# Substitutions in a nanobody against a Lichtheimia ramosa F-box protein

Target, an F-box domain-containing protein from Lichtheimia ramosa (possibly a single domain of it): MTWVALEELLETLESASAKGHHDQVLVDSTAACIQLTQLYVRFLDLRAKTLAIRGQFDRALDDTATMQQLAPTSALSYLREGYIHDMRGLRREAIRVYDQGLNQVSTEDPAYQLVVKAKSSSEEALNYRLDFMSRLPPDILSNIVPRFVGDAAISSAKVYPYLDVSRTWHRVIPTMTSLHFYFGSTTDFGSRT

Starting nanobody, numbered sequentially along the chain: DVQLVESGGGLVQPGGSLRLSCAYSGSLFRLAGADWYRQAPGKERELVAGIDNFPNPGADSTNYADSVKGRFTISRDSAKNTVYLQMNSLKPEDTAVYYCNAIFGYFATFAGYWGQGTQVTVSS

Backbone model:
């Protein structure tokens, strides 16, 4: 639809309104709002993609949040946000967003399968990383893990991402004597099955 | 509207090769992903291979059924609007009608399309 075509539509509806055709104006203007919202969401997707390519992730995620508010049942925002998290290697965050999409997008929507496949891809990437680490000898893990979390006292929120990396890491980190834990308010991380 | 046309099927001996093509038309739509399915006589339709082009068209993601891994390769050529299935080391159990299924984006919505199928027969 061109900008000229949009102006012509508005003039047509103004004329119909002037003639008292209010039901026609409501139907046609409602349909136009739906179409324009879908177009706006598509432009937001392109902008979010471009911002992410340029490393401006916070601005990209602001756009995906807007897409989600405007079109919560469209797969587009969930696929875009999940991909942004995947680009950053944040596989658990990507999976969480894809799960939101699976709850909101109709199973009859062809894009439902795109979200399923995207989630599976992120799960495989996460499992490959965790499997690699599970093959490391425990003494190698003991040398690696302290360098990731440091030797100072650590809040549980700083450690939980590392504890969720693999079942091996979750078992090993609490037993290492070089780490100190203090507990305050913790961010809930979803458990994985 | 989008139209999908499969081609490249035929009769081949065990161990042989075939290349299936799924050509699509429709300049207003963007390919988001495509799958190849097959259906043998008396069996349910099953997924063979898939290629996903969304959300980043420059980083295609592929997947395969266990029965075809290492023998089949899915690919695409965006300049020709075509998805390919290269089938090597063909076996009699690969005999089926092969269908292309593709998902296209239009604004914030998506639509799926099926081709009519192409016969592949692997026989000694």
């Amino acid at each position: 639809m061109t900008w000229v075509a949009l102006e012509e539509l508005l003039e047509t509806l103004e004329s119909a309104s002037a003639k008292g055709h209010h039901d026609q104006v409501l139907v046609d203007s409602t349909a136009a709002c739906i179409q324009l919202t879908q177009l706006y969401v598509r432009f937001l997707d392109l902008r979010a993609k471009t911002l992410a390519i340029r490393g401006q992730f916070d601005r990209a995620l602001d756009d995906t949040a807007t897409m989600q508010q405007l079109a919560p049942t469209s797969a587009l925002s969930y696929l875009r946000e999940g991909y942004i998290h995947d680009m950053r290697g944040l596989r658990r965050e990507a999976i969480r967003v894809y799960d939101q999409g699976l709850n909101q997008v109709s199973t009859e929507d062809p894009a439902y399968q795109l979200v399923v496949k995207a989630k599976s891809s992120s799960e495989e990437a996460l499992n490959y990383r965790l499997d690699f680490m599970s093959r490391l000898p425990p003494d190698i893990l003991s040398n690696i893990v302290p360098r990731f979390v440091g030797d100072a006292a650590i809040s549980s929120a700083k450690v939980y991402p590392y504890l969720d990396v693999s079942r091996t890491w979750h078992r090993v980190i609490p037993t290492m004597t070089s780490l100190h834990f203090y507990f305050g308010s913790t961010t809930d991380f979803g458990s994985r099955t | 509207d989008v139209q999908l046309v499969e081609s490249g099927g035929g009769l081949v001996q065990p161990g042989g090769s075939l290349r299936l093509s799924c050509a699509y038309s429709g300049s207003l739509f963007r390919l988001a992903g495509a799958d190849w399915y097959r259906q043998a006589p008396g069996k349910e339709r099953e997924l063979v291979a898939g290629i996903d082009n969304f959300p980043n068209p420059g980083a295609d993601s592929t997947n395969y059924a266990d029965s075809v891994k290492g023998r089949f390769t899915i690919s695409r050529d965006s300049a020709k609007n075509t998805v390919y299935l290269q089938m090597n080391s063909l076996k009699p159990e690969d005999t089926a009608v092969y269908y292309c299924n593709a998902i296209f984006g239009y604004f914030a919505t998506f639509a799926g399309y099926w081709g009519q199928g192409t016969q592949v027969t692997v026989s000694s």

All structures and outcomes here are computed, so every statement about binding is a prediction, not a measurement.

## Asp35Glu + Ile103Lys

In the starting nanobody, the first parent, Asp35 of CDR1 forms a salt bridge with target Lys117, and Ile103 of CDR3 rests against target Pro110 and Leu114. The mutant underperforms badly in silico, with no reliable binding mode. Glutamate preserves the negative charge, so the likelier culprit is lysine, which brings a charge to a nonpolar patch.

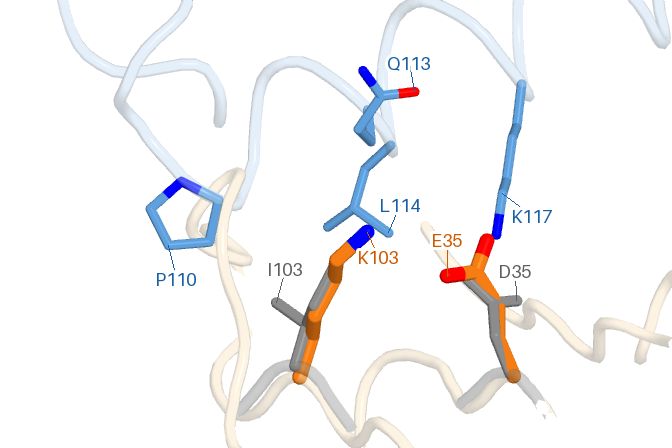
Asp35Glu + Ile103Lys overlaid on the parent's pose near target Pro110, Leu114 and Lys117, with old side chains gray, new ones orange and target residues blue. Only one of the repeated predictions is pictured each time, with dashes for its possible hydrogen bonds; the text goes by what most predictions agree on, which may be fewer bonds.

## Ile103Ala + Thr109Asn

Ile103, on target Pro110 and Leu114, changes here with CDR3's Thr109, which grazes target Gln38. The pair is predicted to be very harmful, and the complex cannot be modeled with confidence. Alanine is probably too short to cover the patch, though asparagine may contribute.

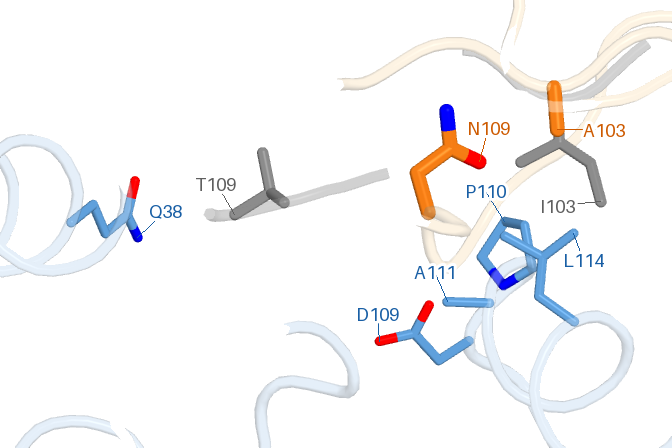
Ile103Ala + Thr109Asn overlaid on the parent's pose near target Gln38, Pro110 and Leu114.

## Phe107Pro + Ala111Gly

In CDR3, Phe107 lies against target Gln38 and Leu39, while the nanobody's Ala111 brushes target Pro110. These substitutions are predicted to destabilize the complex severely, leaving its geometry uncertain. Proline restricts the backbone and glycine loosens it, so either could distort the loop.

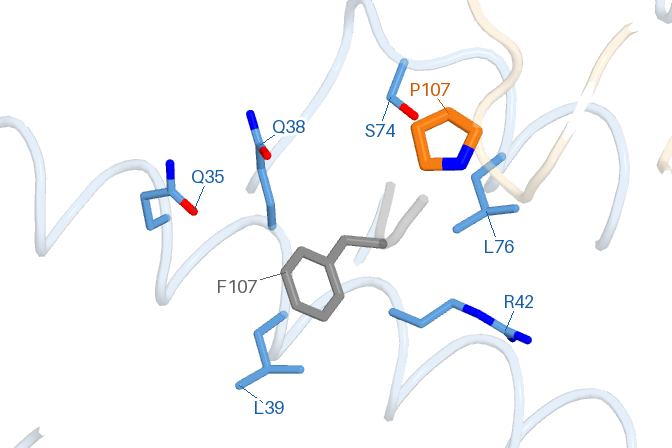
Phe107Pro overlaid on the parent's pose beside target Gln38, Leu39 and Arg42.

## Ala108Ile + Gly112Ile

Ala108 of CDR3 nestles against target Gln38 and Val41 and makes a backbone hydrogen bond to target Ser74. The nanobody's Gly112 only skims target Pro110. In silico, the mutant underperforms by a wide margin and finds no convincing pose. Two branched side chains may be too bulky for positions that held the smallest residues.

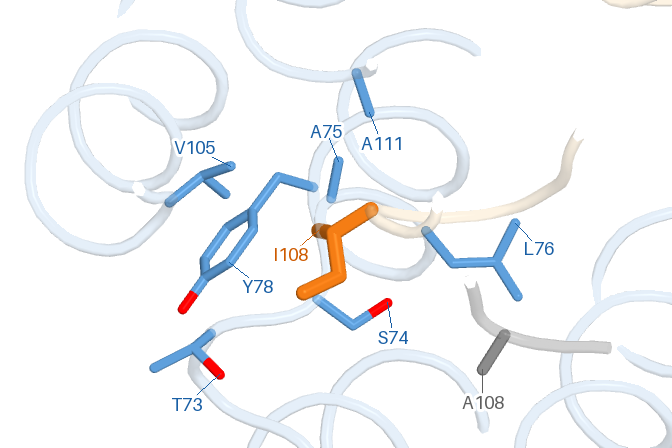
Ala108Ile overlaid on the parent's pose near target Ser74, Ala75 and Leu76.

## Phe54Leu + Ala111Val

Phe54 of CDR2 covers target Leu76 and Leu79, and the nanobody's Ala111 lightly touches target Pro110. Although both substitutions are conservative, together they are predicted to be highly harmful. No dependable pose emerges. Leucine may fail to replace the ring's broad surface, or valine may crowd CDR3.

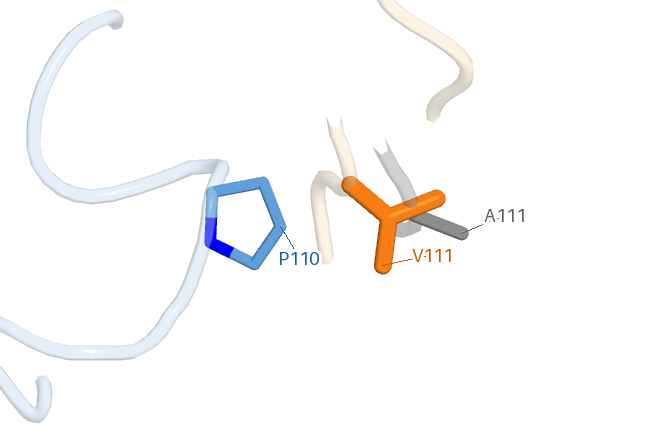
Ala111Val overlaid on the parent's pose beside target Pro110.

## Pro57Phe + Phe107Leu

Pro57 of CDR2 has only a glancing contact with target Lys49, whereas Phe107 packs against target Gln38 and Leu39. This mutant outperforms the parent in silico and takes its place.

Phe57 now reaches target Arg80, Tyr83 and Met87, and Leu107 keeps both of its predecessor's partners. The added packing of the ring on a target helix plausibly explains the gain, despite the loss of a hydrogen bond from the nanobody's Asn56 to target Tyr83.

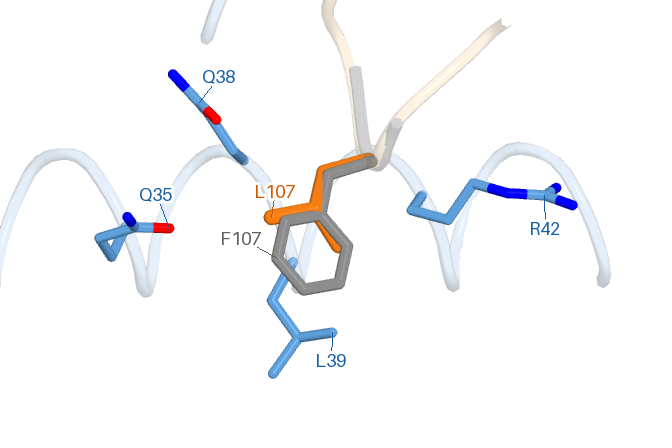
Phe107Leu beside target Gln38, Leu39 and Arg42.

## Phe57Trp + Gly112Glu

The newly placed Phe57 sits on target Arg80, Tyr83 and Met87, while Gly112 just reaches target Pro110. Replacing them is predicted to destabilize the complex greatly, and no trustworthy pose results. Tryptophan may be too large, or CDR3 may need the backbone freedom of glycine.

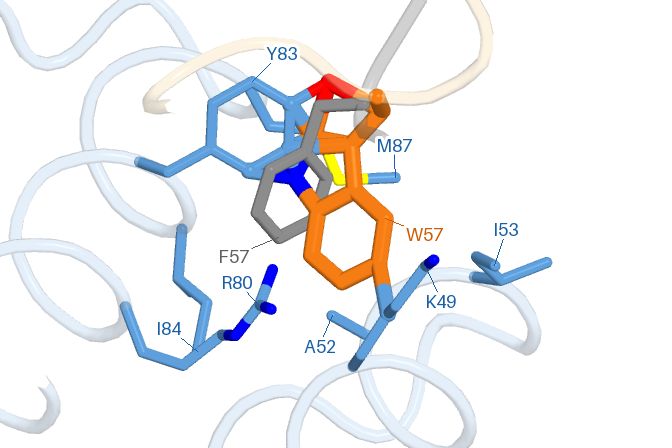
Phe57Trp among target Arg80, Tyr83 and Met87.

## Leu107Arg + Thr109Ser

Leu107 leans on target Gln38 and Leu39, and Thr109 makes slight contact with the same glutamine. The mutant falls far short of the parent in silico, without a well-defined binding mode. Arginine puts a positive charge on a packing site near target Arg42, which seems more disruptive than removing threonine's methyl group.

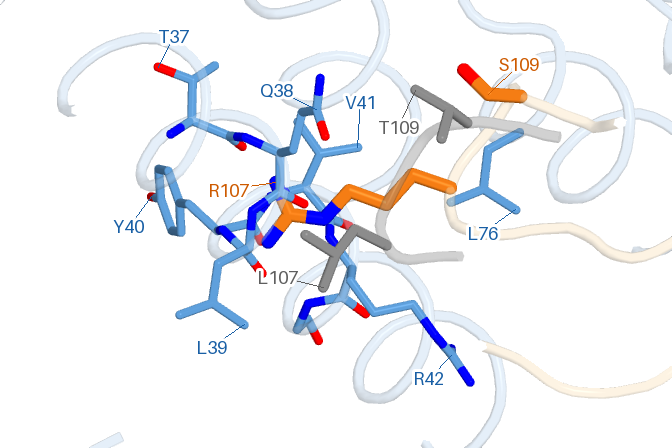
Leu107Arg + Thr109Ser overlaid on the parent's pose near target Gln38, Leu39 and Arg42.

## Phe54Ala + Ile103Val

In this parent, Phe54 contacts target Leu79, and Ile103 contacts target Pro110 and Leu114. The combination is predicted to do great harm, and the nanobody cannot be placed reliably. Both side chains shrink, probably sacrificing hydrophobic contact in two loops at once.

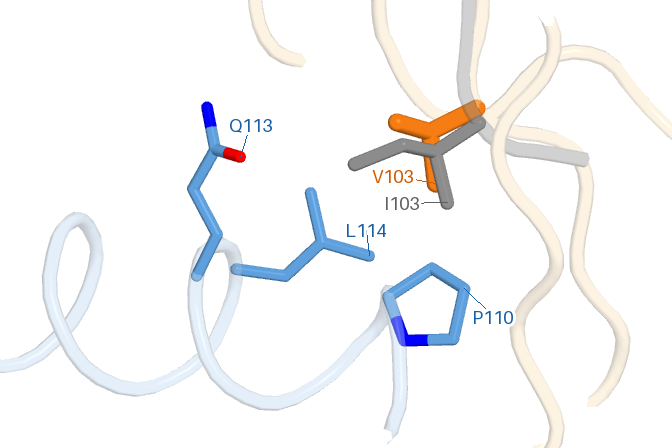
Ile103Val overlaid on the parent's pose beside target Pro110 and Leu114.

## Arg30Thr + Phe57Pro

Arg30 of CDR1 packs against target Arg42 despite their like charges, and Phe57 spans target Arg80, Tyr83 and Met87. The mutant underperforms in silico, so the parent stays.

Thr30 makes no lasting target contact, and the restored Pro57 touches only target Tyr83. Any relief from charge repulsion appears to be outweighed by lost packing, consistent with a useful role for Phe57.

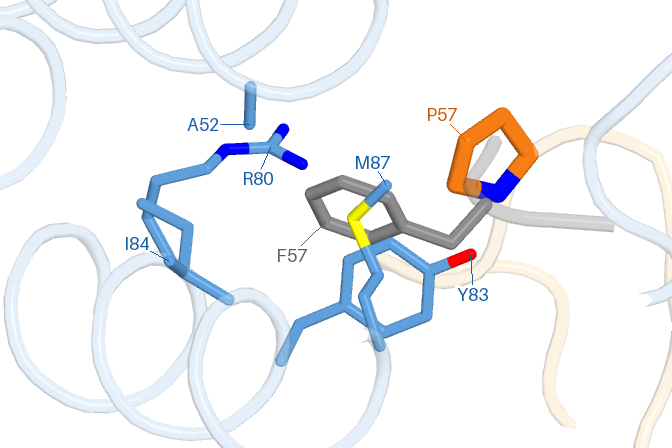
Phe57Pro beside target Arg80, Tyr83 and Met87.

## Phe54Ile + Asn56Leu

Both positions lie in CDR2, where Phe54 rests on target Leu79 and Asn56 grazes target Lys49. The substitutions are predicted to destabilize the complex markedly.

The nanobody shifts, bringing Ile54 onto target Leu114 and Ala118, while Leu56 only brushes target Tyr83. Its Pro55 loses a backbone hydrogen bond to target Arg80. This suggests that the Phe54 ring helps hold CDR2 in register, though Leu56 could also drive the movement.

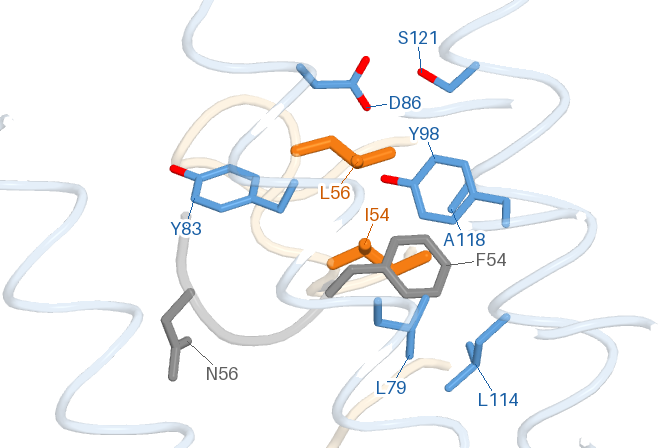
Phe54Ile + Asn56Leu near target Tyr83, Leu114 and Ala118, with the parent overlaid on the new pose.

## Asp35Gln + Leu107Ile

Asp35 pairs with target Lys117, and Leu107 lies on target Gln38 and Leu39. In silico, the mutant underperforms heavily and has no credible pose. Neutral glutamine cannot form the salt bridge, and isoleucine, which branches nearer the backbone, may fit less well than leucine.

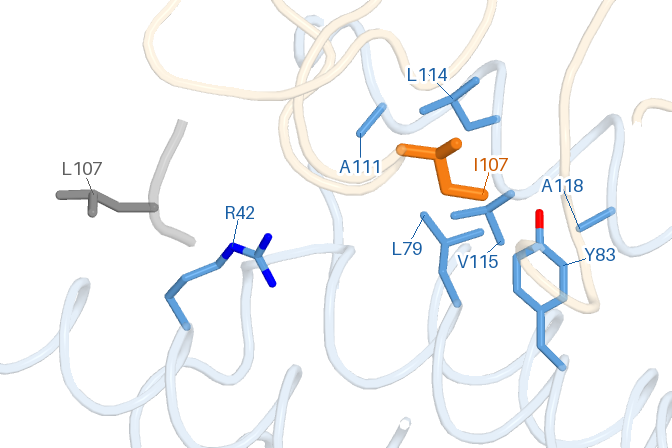
Leu107Ile overlaid on the parent's pose, with target Arg42, Leu79 and Leu114 drawn.

## Phe54Gln + Phe57Leu

Phe54 meets target Leu79, while Phe57 meets target Arg80, Tyr83 and Met87. Exchanging both is predicted to be very harmful and leaves the binding mode unresolved. CDR2 loses two aromatic faces, which polar glutamine and smaller leucine probably cannot replace.

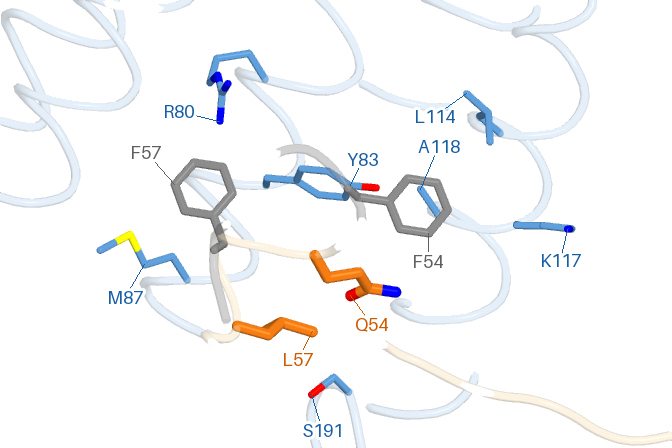
Phe54Gln + Phe57Leu overlaid on the parent's pose, with target Arg80, Tyr83, Met87 and Leu114 drawn.

## Phe57Trp + Gly112Asp

Phe57, on target Arg80, Tyr83 and Met87, again changes alongside Gly112, at the edge of target Pro110. A large destabilization is predicted, with no secure pose. Every replacement of Gly112 has accompanied a steep decline, hinting that glycine matters here, but an oversized Trp57 could equally explain this result.

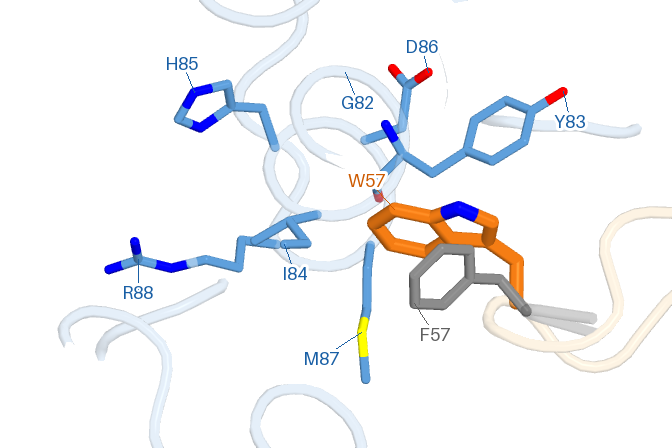
Phe57Trp overlaid on the parent's pose near target Tyr83, Ile84 and Met87.

## Asn56Tyr + Gly105Leu

Asn56 makes only a marginal contact with target Lys49, and Gly105 of CDR3 has no consistent target partner. These substitutions are predicted to stabilize the complex, and the mutant becomes the parent.

Tyr56 packs against target Tyr83, and Leu105 against target Arg42 and Leu76. Two hydrogen bonds appear, from the backbone of Leu107 to target Arg42 and from Thr109 to target Gln38. The nanobody's Arg30 stops packing on target Arg42 and comes near the similarly charged target Lys49. The gain probably comes from filling two underused positions, although their shares cannot be separated.

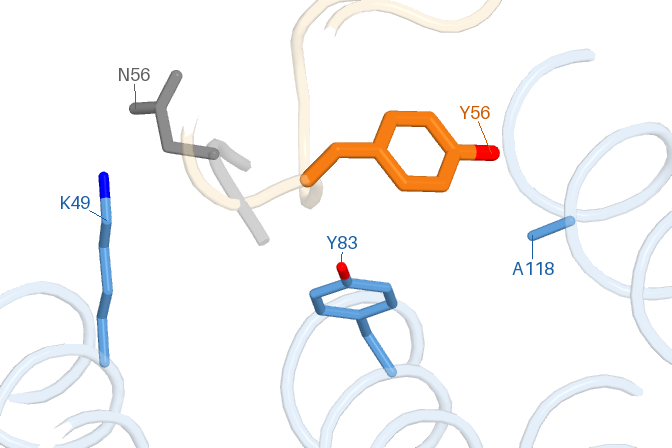
Asn56Tyr with target Lys49, Tyr83 and Ala118.

## Tyr106Arg + Ala111Ser

In CDR3, Tyr106 skims target Gln38 and Arg42, and the nanobody's Ala111 skims target Pro110. The pair is predicted to be helpful and is carried forward.

Arg106 and Ser111 make the same faint contacts as before, so direct interactions do not explain the improvement. The nanobody's Arg30 is no longer close to target Lys49, which may ease repulsion.

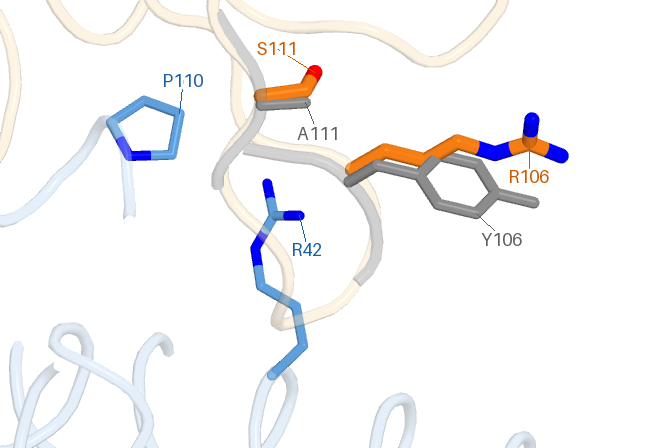
Tyr106Arg + Ala111Ser near target Arg42 and Pro110.

## The resulting nanobody

The best design carries Asn56Tyr + Pro57Phe + Gly105Leu + Tyr106Arg + Phe107Leu + Ala111Ser. It far outperforms the starting nanobody in silico, and its interface is modeled with confidence.

Final sequence: DVQLVESGGGLVQPGGSLRLSCAYSGSLFRLAGADWYRQAPGKERELVAGIDNFPYFGADSTNYADSVKGRFTISRDSAKNTVYLQMNSLKPEDTAVYYCNAIFLRLATFSGYWGQGTQVTVSS

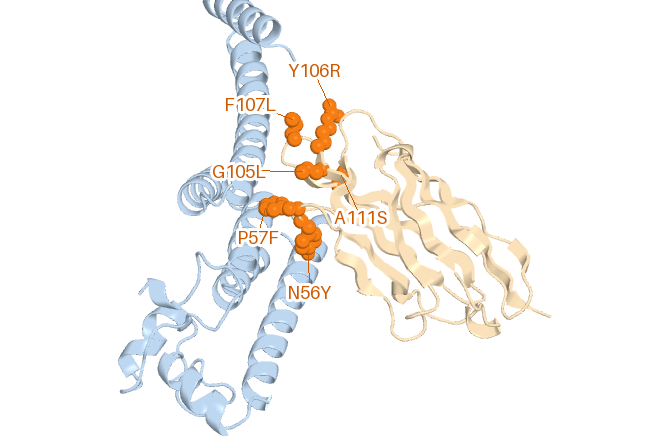
The whole final complex, with the target pale blue, the nanobody pale orange and side chains that differ from the start as orange spheres.

## What the predictions favor for this target

Because every mutant carries two substitutions, preferences at single positions remain inferences. Overall, the predictions favor broad nonpolar packing on the target's helices, supported by salt bridges from the nanobody's Asp35 and Asp52 to target Lys117.

In CDR2, they favor aromatic side chains. In the final model, Phe54 covers target Asp45, Leu76, Leu79 and Arg80, Tyr56 lies on target Tyr83, and Phe57 reaches target Lys49, Ala52, Ile53, Tyr83 and Met87. Among these rings, Pro55 packs on target Leu79 and Tyr83 and hydrogen-bonds through its backbone to target Arg80.

In CDR3, they favor closely fitted hydrophobic residues: Ile103 on target Pro110 and Leu114, Leu105 on target Arg42 and Leu76, and Leu107 on target Gln38 and Leu39. Phe110, never varied, packs on target Ala75, Leu76, Ala111 and Leu114. Small Ala108 and polar Thr109 supply hydrogen bonds to target Ser74 and Gln38, respectively.

The predictions argue against replacing Asp35 or Phe54, shrinking Ile103, putting a positive charge at nanobody position 103 or 107, and adding bulk at Ala108 or Gly112. At position 57, mutants with proline, leucine or tryptophan all underperform the phenylalanine parent. The predicted gains come mainly from changing positions that had little target contact while preserving the established packing and salt bridges.